# Side-chain swaps in a minibinder against a Bacillota flavin reductase

Target, flavin reductase from Bacillota: MKQLDYTQTANRVLEAFSQGGAFLTAGKMGDANPMTIGWGAVEIMWNKGIFLTVVRPQRHTFPLLRRDMEFTVSVPTKNPLKKELAYCGTKSGRDGDKWAATGLTAAPGQVVKTPIVAQCGLHFECKVVACQTFEPMLLQEEIREKSYPGNDYHTAFYGEIVACYTTDEE

Starting binder: SEEQFELLEEFKELYRRAKKEAEEKDEDPSYEDREELKELFKEVVDELYNNDELMDRLFDFLDDNGINYVQDFVYH

Computed backbone of the complex, before any changes:
Amino acid sequence: MKQLDYTQTANRVLEAFSQGGAFLTAGKMGDANPMTIGWGAVEIMWNKGIFLTVVRPQRHTFPLLRRDMEFTVSVPTKNPLKKELAYCGTKSGRDGDKWAATGLTAAPGQVVKTPIVAQCGLHFECKVVACQTFEPMLLQEEIREKSYPGNDYHTAFYGEIVACYTTDEE
Amino acid sequence: SEEQFELLEEFKELYRRAKKEAEEKDEDPSYEDREELKELFKEVVDELYNNDELMDRLFDFLDDNGINYVQDFVYH
Repeated sequence: MKQLDYTQTANRVLEAFSQGGAFLTAGKMGDANPMTIGWGAVEIMWNKGIFLTVVRPQRHTFPLLRRDMEFTVSVPTKNPLKKELAYCGTKSGRDGDKWAATGLTAAPGQVVKTPIVAQCGLHFECKVVACQTFEPMLLQEEIREKSYPGNDYHTAFYGEIVACYTTDEE
Repeated sequence: SEEQFELLEEFKELYRRAKKEAEEKDEDPSYEDREELKELFKEVVDELYNNDELMDRLFDFLDDNGINYVQDFVYH
């Protein structure tokens, strides 16, 4: 396990989003849920490294994020985990135990109580410092109409990166 | 299984039809077609999950057609 500078790994997150996604996990060991994400950012705000993630209110992950105000992001590296990403992006945690269905393993993180996805090689552990639901009238009309026809506007969760590391062997 | 193969072929056919109709109209695929594709993709992934050969064929089809399935078929 090696600590990484998040400023040197942000490109790998964007590459993952353009290709197959990454896992956003919320909850604690025993009730955690992984959700596939393909939207987000690594940024600097409030003099902190921030992992920005967005979640719709009907997703199982949403109440877990609001309850615990922490999350992890696990990025596939050596194993692309394509079918696991497809599964976790098309199923709700309400519909069943995604860990059992995919064979993915929830493993303890270094700092937060939310587990990481053990089969991934790049991890961000985050504590939420702010959240904000998009204001409909501040969205460009085209985005509002195409992305939110059901009025299910995303909430942005701004996660301070409190650990960034690889679990791959060199 | 034969049923799994037919399900995968159904997805491919729906995708090709939706793409052809969108190209003929010089438009993006309709909301209805995109939602139908998402639901069928979900069913394909669920039913074929433990069939490595057919899952490989699914991902090959996606790659051959330049499909970013995370952006197109995952529920964000």

All structures and binding effects here are computed, and only experiments could confirm them.

Mutant 1. The binder takes tryptophan in place of Tyr49 and glutamine in place of Val70. Tyr49 lies against target Lys83, Tyr87 and Thr102, hydrogen-bonding to the Thr102 backbone, and Val70 covers target Gly20 and Gly21. The bottom line is much poorer predicted binding. Trp49 keeps the packing but not that bond, and Gln70 leaves Gly21. Either ring bulk or polarity over the glycines could be responsible.

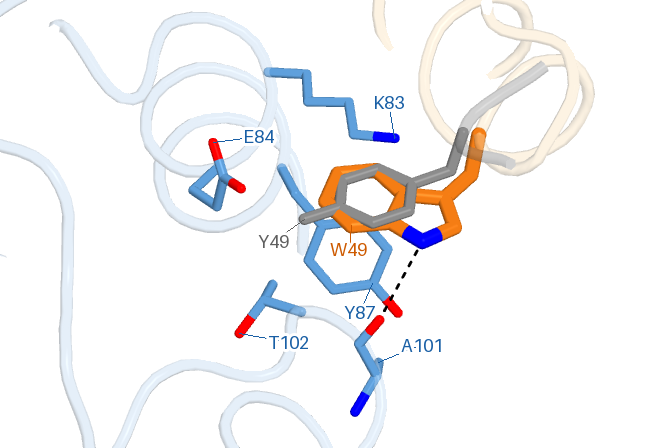
Tryptophan (orange) in place of binder Tyr49 (gray), with target Lys83, Tyr87 and Thr102 (blue). In every panel, a dashed line is a polar contact in that particular model; the text goes by what most predictions agree on, which may be fewer bonds.

Mutant 2. Threonine replaces Tyr49, asparagine replaces Met55, which touches target Lys83, and tryptophan replaces Tyr75, whose backbone bonds to target Arg59 and Gly89. This is likely a far poorer binder than the parent sequence. Asn55 and Trp75 preserve those contacts, but Thr49 only grazes the target, making the missing ring a plausible cause.

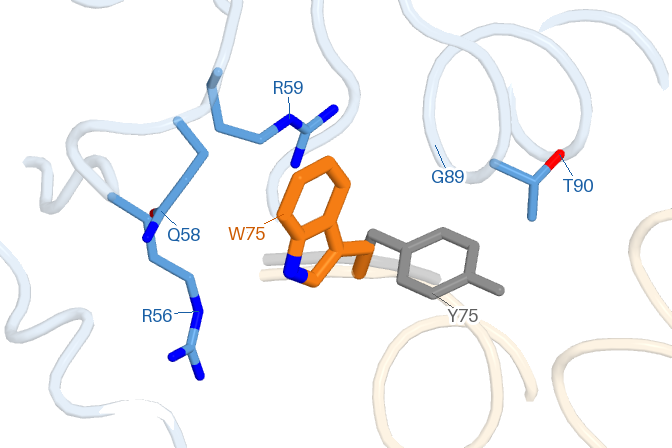
Tryptophan in place of binder Tyr75, with target Gln58, Arg59 and Gly89.

Mutant 3. Glutamine goes in place of Tyr49 and leucine in place of Phe59, which rests on target Lys82 and Lys83. In this mutant, the modelled association is much weaker. Gln49 reaches only target Tyr87, and Leu59 only Lys82. Both swaps remove rings that probably cover the hydrocarbon stem of Lys83.

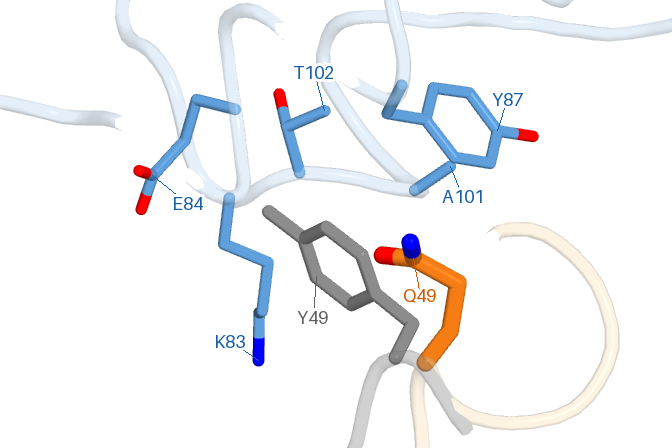
Glutamine in place of binder Tyr49, with target Lys83, Tyr87 and Thr102.

Mutant 4. Glutamine in place of Tyr49 is combined with histidine in place of Asn68, which bonds to the target's Ser18 backbone, and methionine in place of His76, which sits against target Gly38 and Trp39. The swaps seem to diminish computed affinity sharply. His68 keeps its bond and Met76 adds target Ile37 and His154, so suspicion falls on Gln49, again confined to Tyr87.

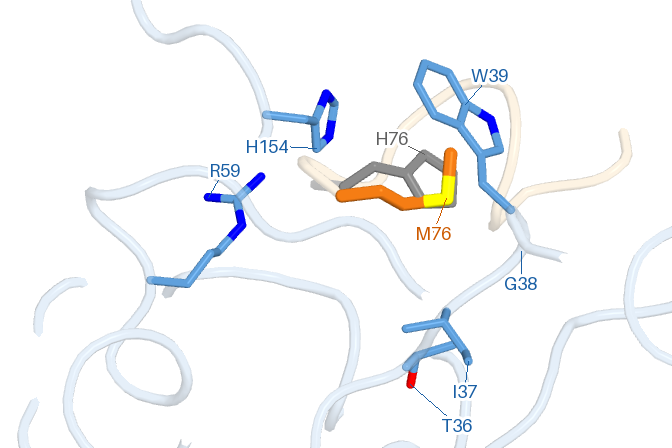
Methionine in place of binder His76, with target Ile37, Gly38, Trp39 and His154.

Mutant 5. Histidines replace Tyr49 and Asp52, both partners of target Lys83, the aspartate through a salt bridge. The net result is far poorer predicted binding. His49 touches only target Tyr87, suggesting that a small polar ring cannot span this site. His52 loses the bridge, although binder Asp56 forms one instead.

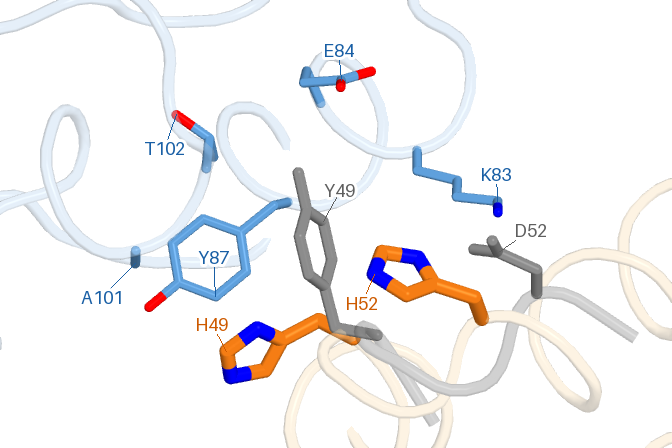
Histidines in place of binder Tyr49 and Asp52, with target Lys83 and Tyr87.

Mutant 6. Leucines replace Lys42, which contacts target Thr90, and Tyr75, the backbone partner of target Arg59 and Gly89. The binder is expected to be poorer than the parent sequence. Both leucines settle against target Thr90 and Lys91, while the Arg59 bond and the bridge from binder Asp46 to Lys91 disappear. The added nonpolar contact apparently does not repay these polar losses.

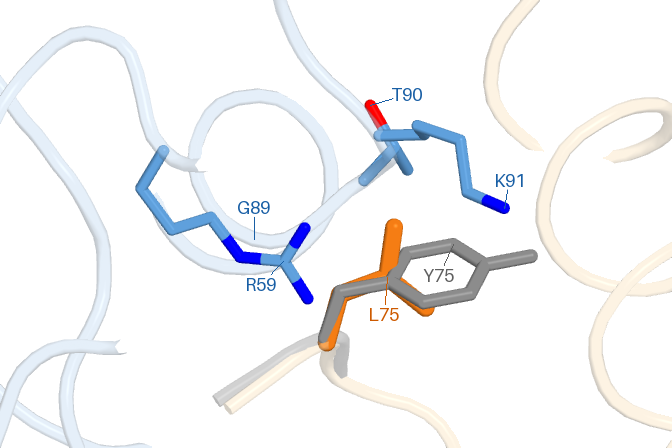
Leucine in place of binder Tyr75, with target Arg59, Gly89, Thr90 and Lys91.

Mutant 7. The binder takes leucine in place of Phe73, glutamate in place of Tyr75 and glutamine in place of His76. The old residues respectively brush target Thr90, bond to Arg59 and Gly89, and lie on Gly38 and Trp39. Here the modelled association is stronger. Leu73 makes no lasting contact, Glu75 forms a salt bridge with target Arg56 despite nearby target Asp152, and Gln76 hydrogen-bonds to the Gly38 and Trp39 backbone. These polar pairings probably explain the gain, though neither is tested alone. All three swaps enter the parent sequence.

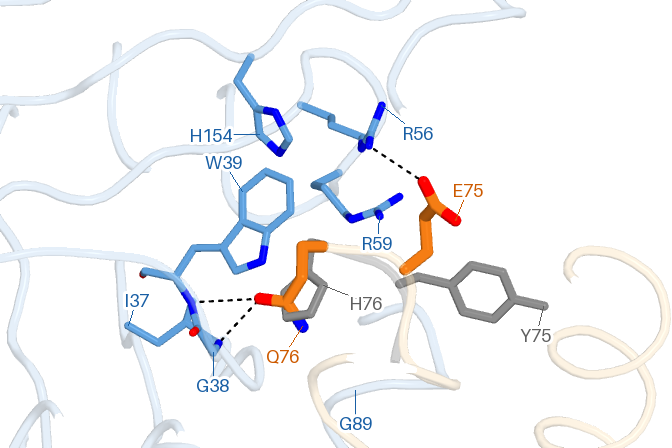
Glutamate and glutamine in place of binder Tyr75 and His76, with target Gly38, Trp39, Arg56 and Arg59.

Mutant 8. Methionine replaces Lys42, beside target Thr90, and leucine replaces Val45, which rests on target Ala86 and Tyr87. The pair appears to reduce predicted affinity greatly. Leu45 trades Tyr87 for Thr90, Met42 spreads onto target Lys91 and Ser92, and binder Asp46 switches from Lys91 to target Arg94. The new side chains may disturb a close fit between helices.

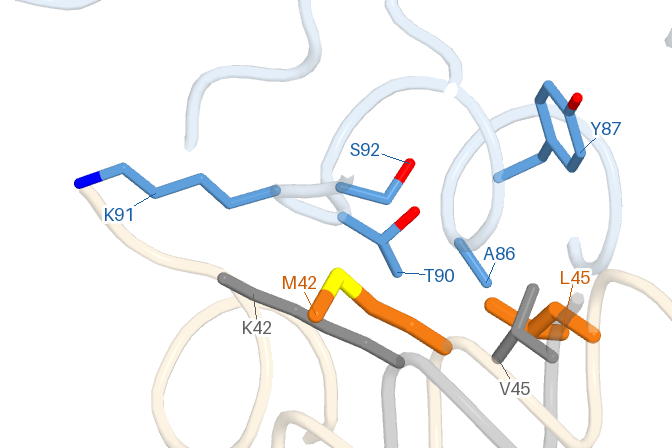
Methionine and leucine in place of binder Lys42 and Val45, with target Ala86, Tyr87, Thr90 and Lys91.

Mutant 9. Phenylalanine replaces Arg34, which skims target Lys146, while isoleucine replaces Asp52 and valine replaces Phe59, both in contact with target Lys83. Overall, predicted binding is poorer. Phe34 finds no steady partner, Ile52 cannot form a salt bridge, and Val59 reaches only target Lys82. Reduced coverage of Lys83 may contribute, even though binder Asp56 takes over the bridge.

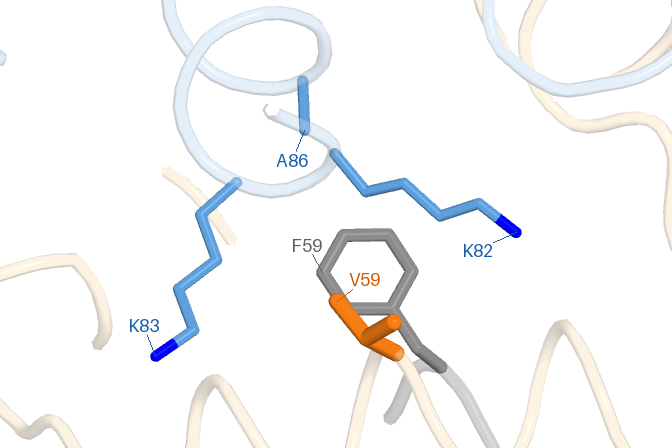
Valine in place of binder Phe59, with target Lys82, Lys83 and Ala86.

Mutant 10. Alanine goes in place of Val45 and arginine in place of Tyr49, the two residues that meet target Tyr87. This is likely a much poorer binder than the parent sequence. Ala45 loses target Ala86 and Tyr87, and Arg49 retains only Tyr87. Alanine is probably too short, and arginine brings positive charge near target Lys83.

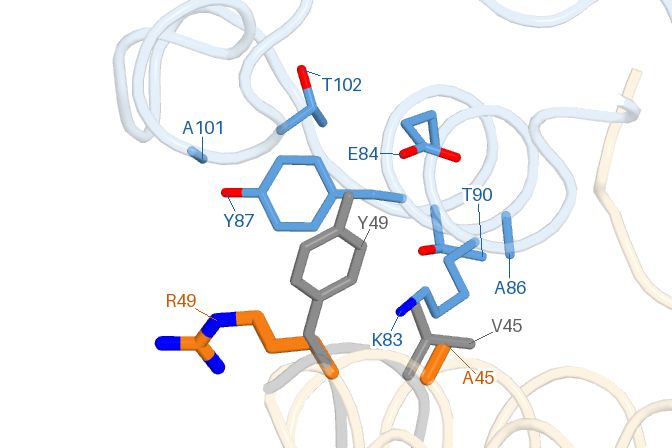
Alanine and arginine in place of binder Val45 and Tyr49, with target Lys83, Ala86 and Tyr87.

Mutant 11. Arginine replaces Asp46, glutamine replaces Met55 and aspartate replaces Glu75. The old acids pair with target Lys91 and Arg56, respectively, and the methionine touches target Lys83. The computed association is weaker than in the parent sequence. Gln55 keeps its contact, but both salt bridges vanish, presumably because the charge at 46 is reversed and Asp75 is too short.

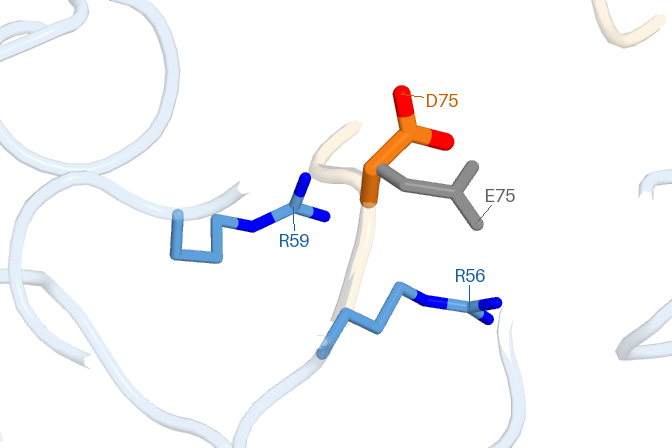
Aspartate in place of binder Glu75, with target Arg56 and Arg59.

Mutant 12. Isoleucine replaces Val70, which now covers target Gly20, Gly21 and Gly38, and aspartate replaces Gln76, bonded to the target's Gly38 and Trp39 backbone. The swaps seem to lower predicted affinity. Ile70 leaves Gly21 but gains target Thr36 and Ile37, and Asp76 keeps the bonds. The contacts offer no clear explanation.

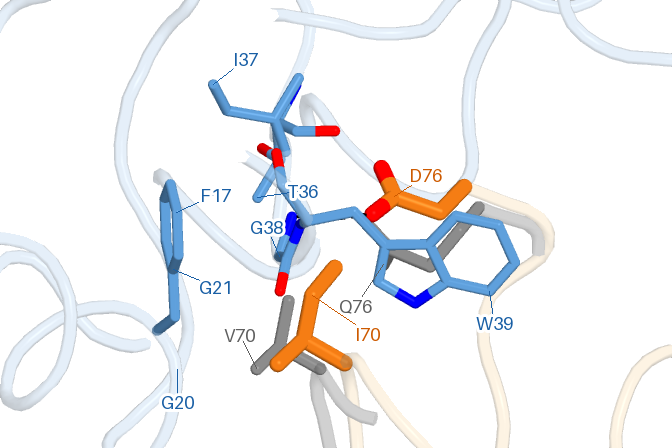
Isoleucine and aspartate in place of binder Val70 and Gln76, with target Gly20, Gly21, Gly38 and Trp39.

Mutant 13. Phenylalanines replace Tyr49, which spans target Lys83, Tyr87 and Thr102, and Tyr69, which bonds to the target backbone at Gly20 and Lys82. The bottom line is improved predicted binding. Phe49 keeps its packing and adds target Glu84, while Phe69 gives up the bonds and nestles among target Gly20, Lys82, Leu85 and Ala86. Nonpolar packing may be worth more here than the hydroxyls, though the swaps are not separated. Both join the parent sequence.

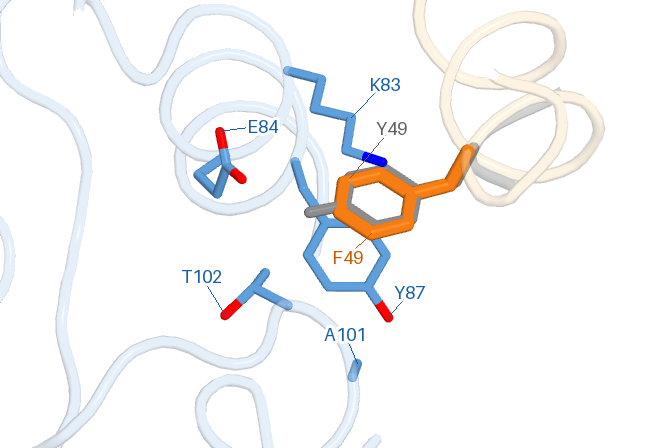
Phenylalanine in place of binder Tyr49, with target Lys83, Glu84, Tyr87 and Thr102.

Mutant 14. The binder takes leucine in place of Phe49 and tryptophan in place of Met55, both on target Lys83, plus tyrosine in place of Asn68, which bonds to the target's Phe17 and Ser18 backbone. It is expected to bind far less well than the parent sequence. Leu49 holds only target Tyr87 and Tyr68 loses both bonds, losses that likely outweigh Trp55 reaching target Ala86.

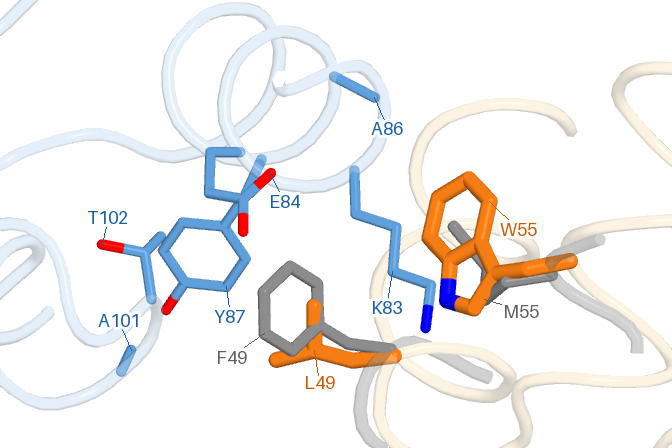
Leucine and tryptophan in place of binder Phe49 and Met55, with target Lys83, Ala86 and Tyr87.

Mutant 15. Valine replaces Phe49 and leucine replaces Phe59, the two rings against target Lys83. In this mutant, the modelled association is weaker. Leu59 still touches target Lys82 and Lys83, but Val49 meets only target Tyr87, suggesting that hydrophobicity without reach is insufficient.

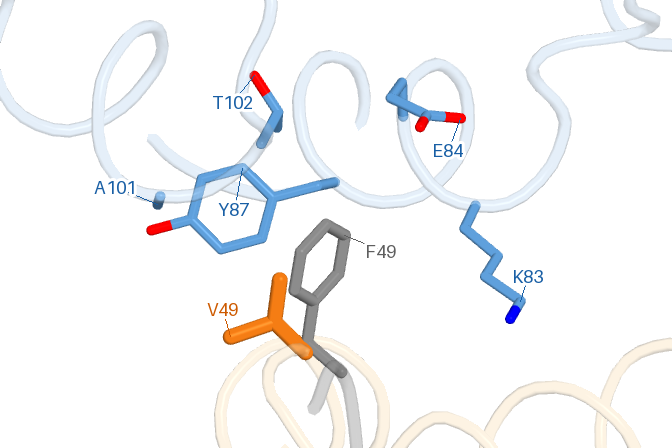
Valine in place of binder Phe49, with target Lys83, Glu84, Tyr87 and Thr102.

The best design is mutant 13, which carries Phe49, Phe69, Leu73, Glu75 and Gln76. It has a confidently modelled interface and is predicted to bind far better than the starting binder.

Final binder: SEEQFELLEEFKELYRRAKKEAEEKDEDPSYEDREELKELFKEVVDELFNNDELMDRLFDFLDDNGINFVQDLVEQ

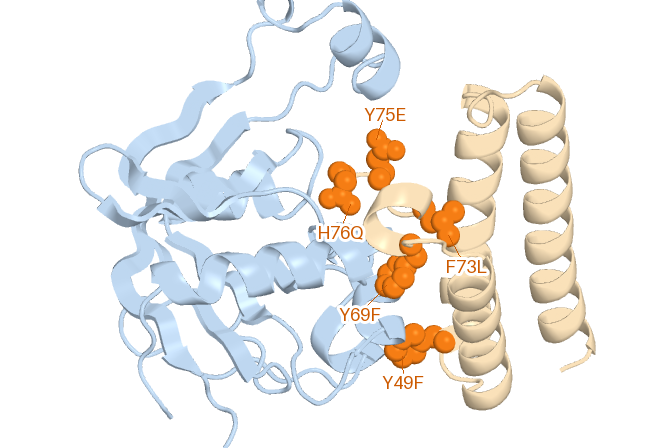
The final complex, with the target pale blue, the binder pale orange and the changed side chains as orange spheres.

Because every mutant combines swaps, preferences at single positions are inferences. Along the target helix from Lys82 to Thr90, the predictions favor phenylalanine at binder positions 49, 59 and 69, with valine at 45. Position 49 appears to need a six-membered ring spanning target Lys83, Tyr87 and Thr102, since every mutant with another kind of side chain there scores as a poorer predicted binder.

Around this core, the predictions favor binder Asp46, Asp52 and Glu75 facing target Lys91, Lys83 and Arg56, a compact Val70 over the target's glycines, and neutral amides at 68 and 76 that bond to target backbone. Binder Phe41, Asp63 and Gln71 also contribute contacts but are never varied. The changes to avoid are removing the rings, resizing either valine, and shortening or reversing the acids.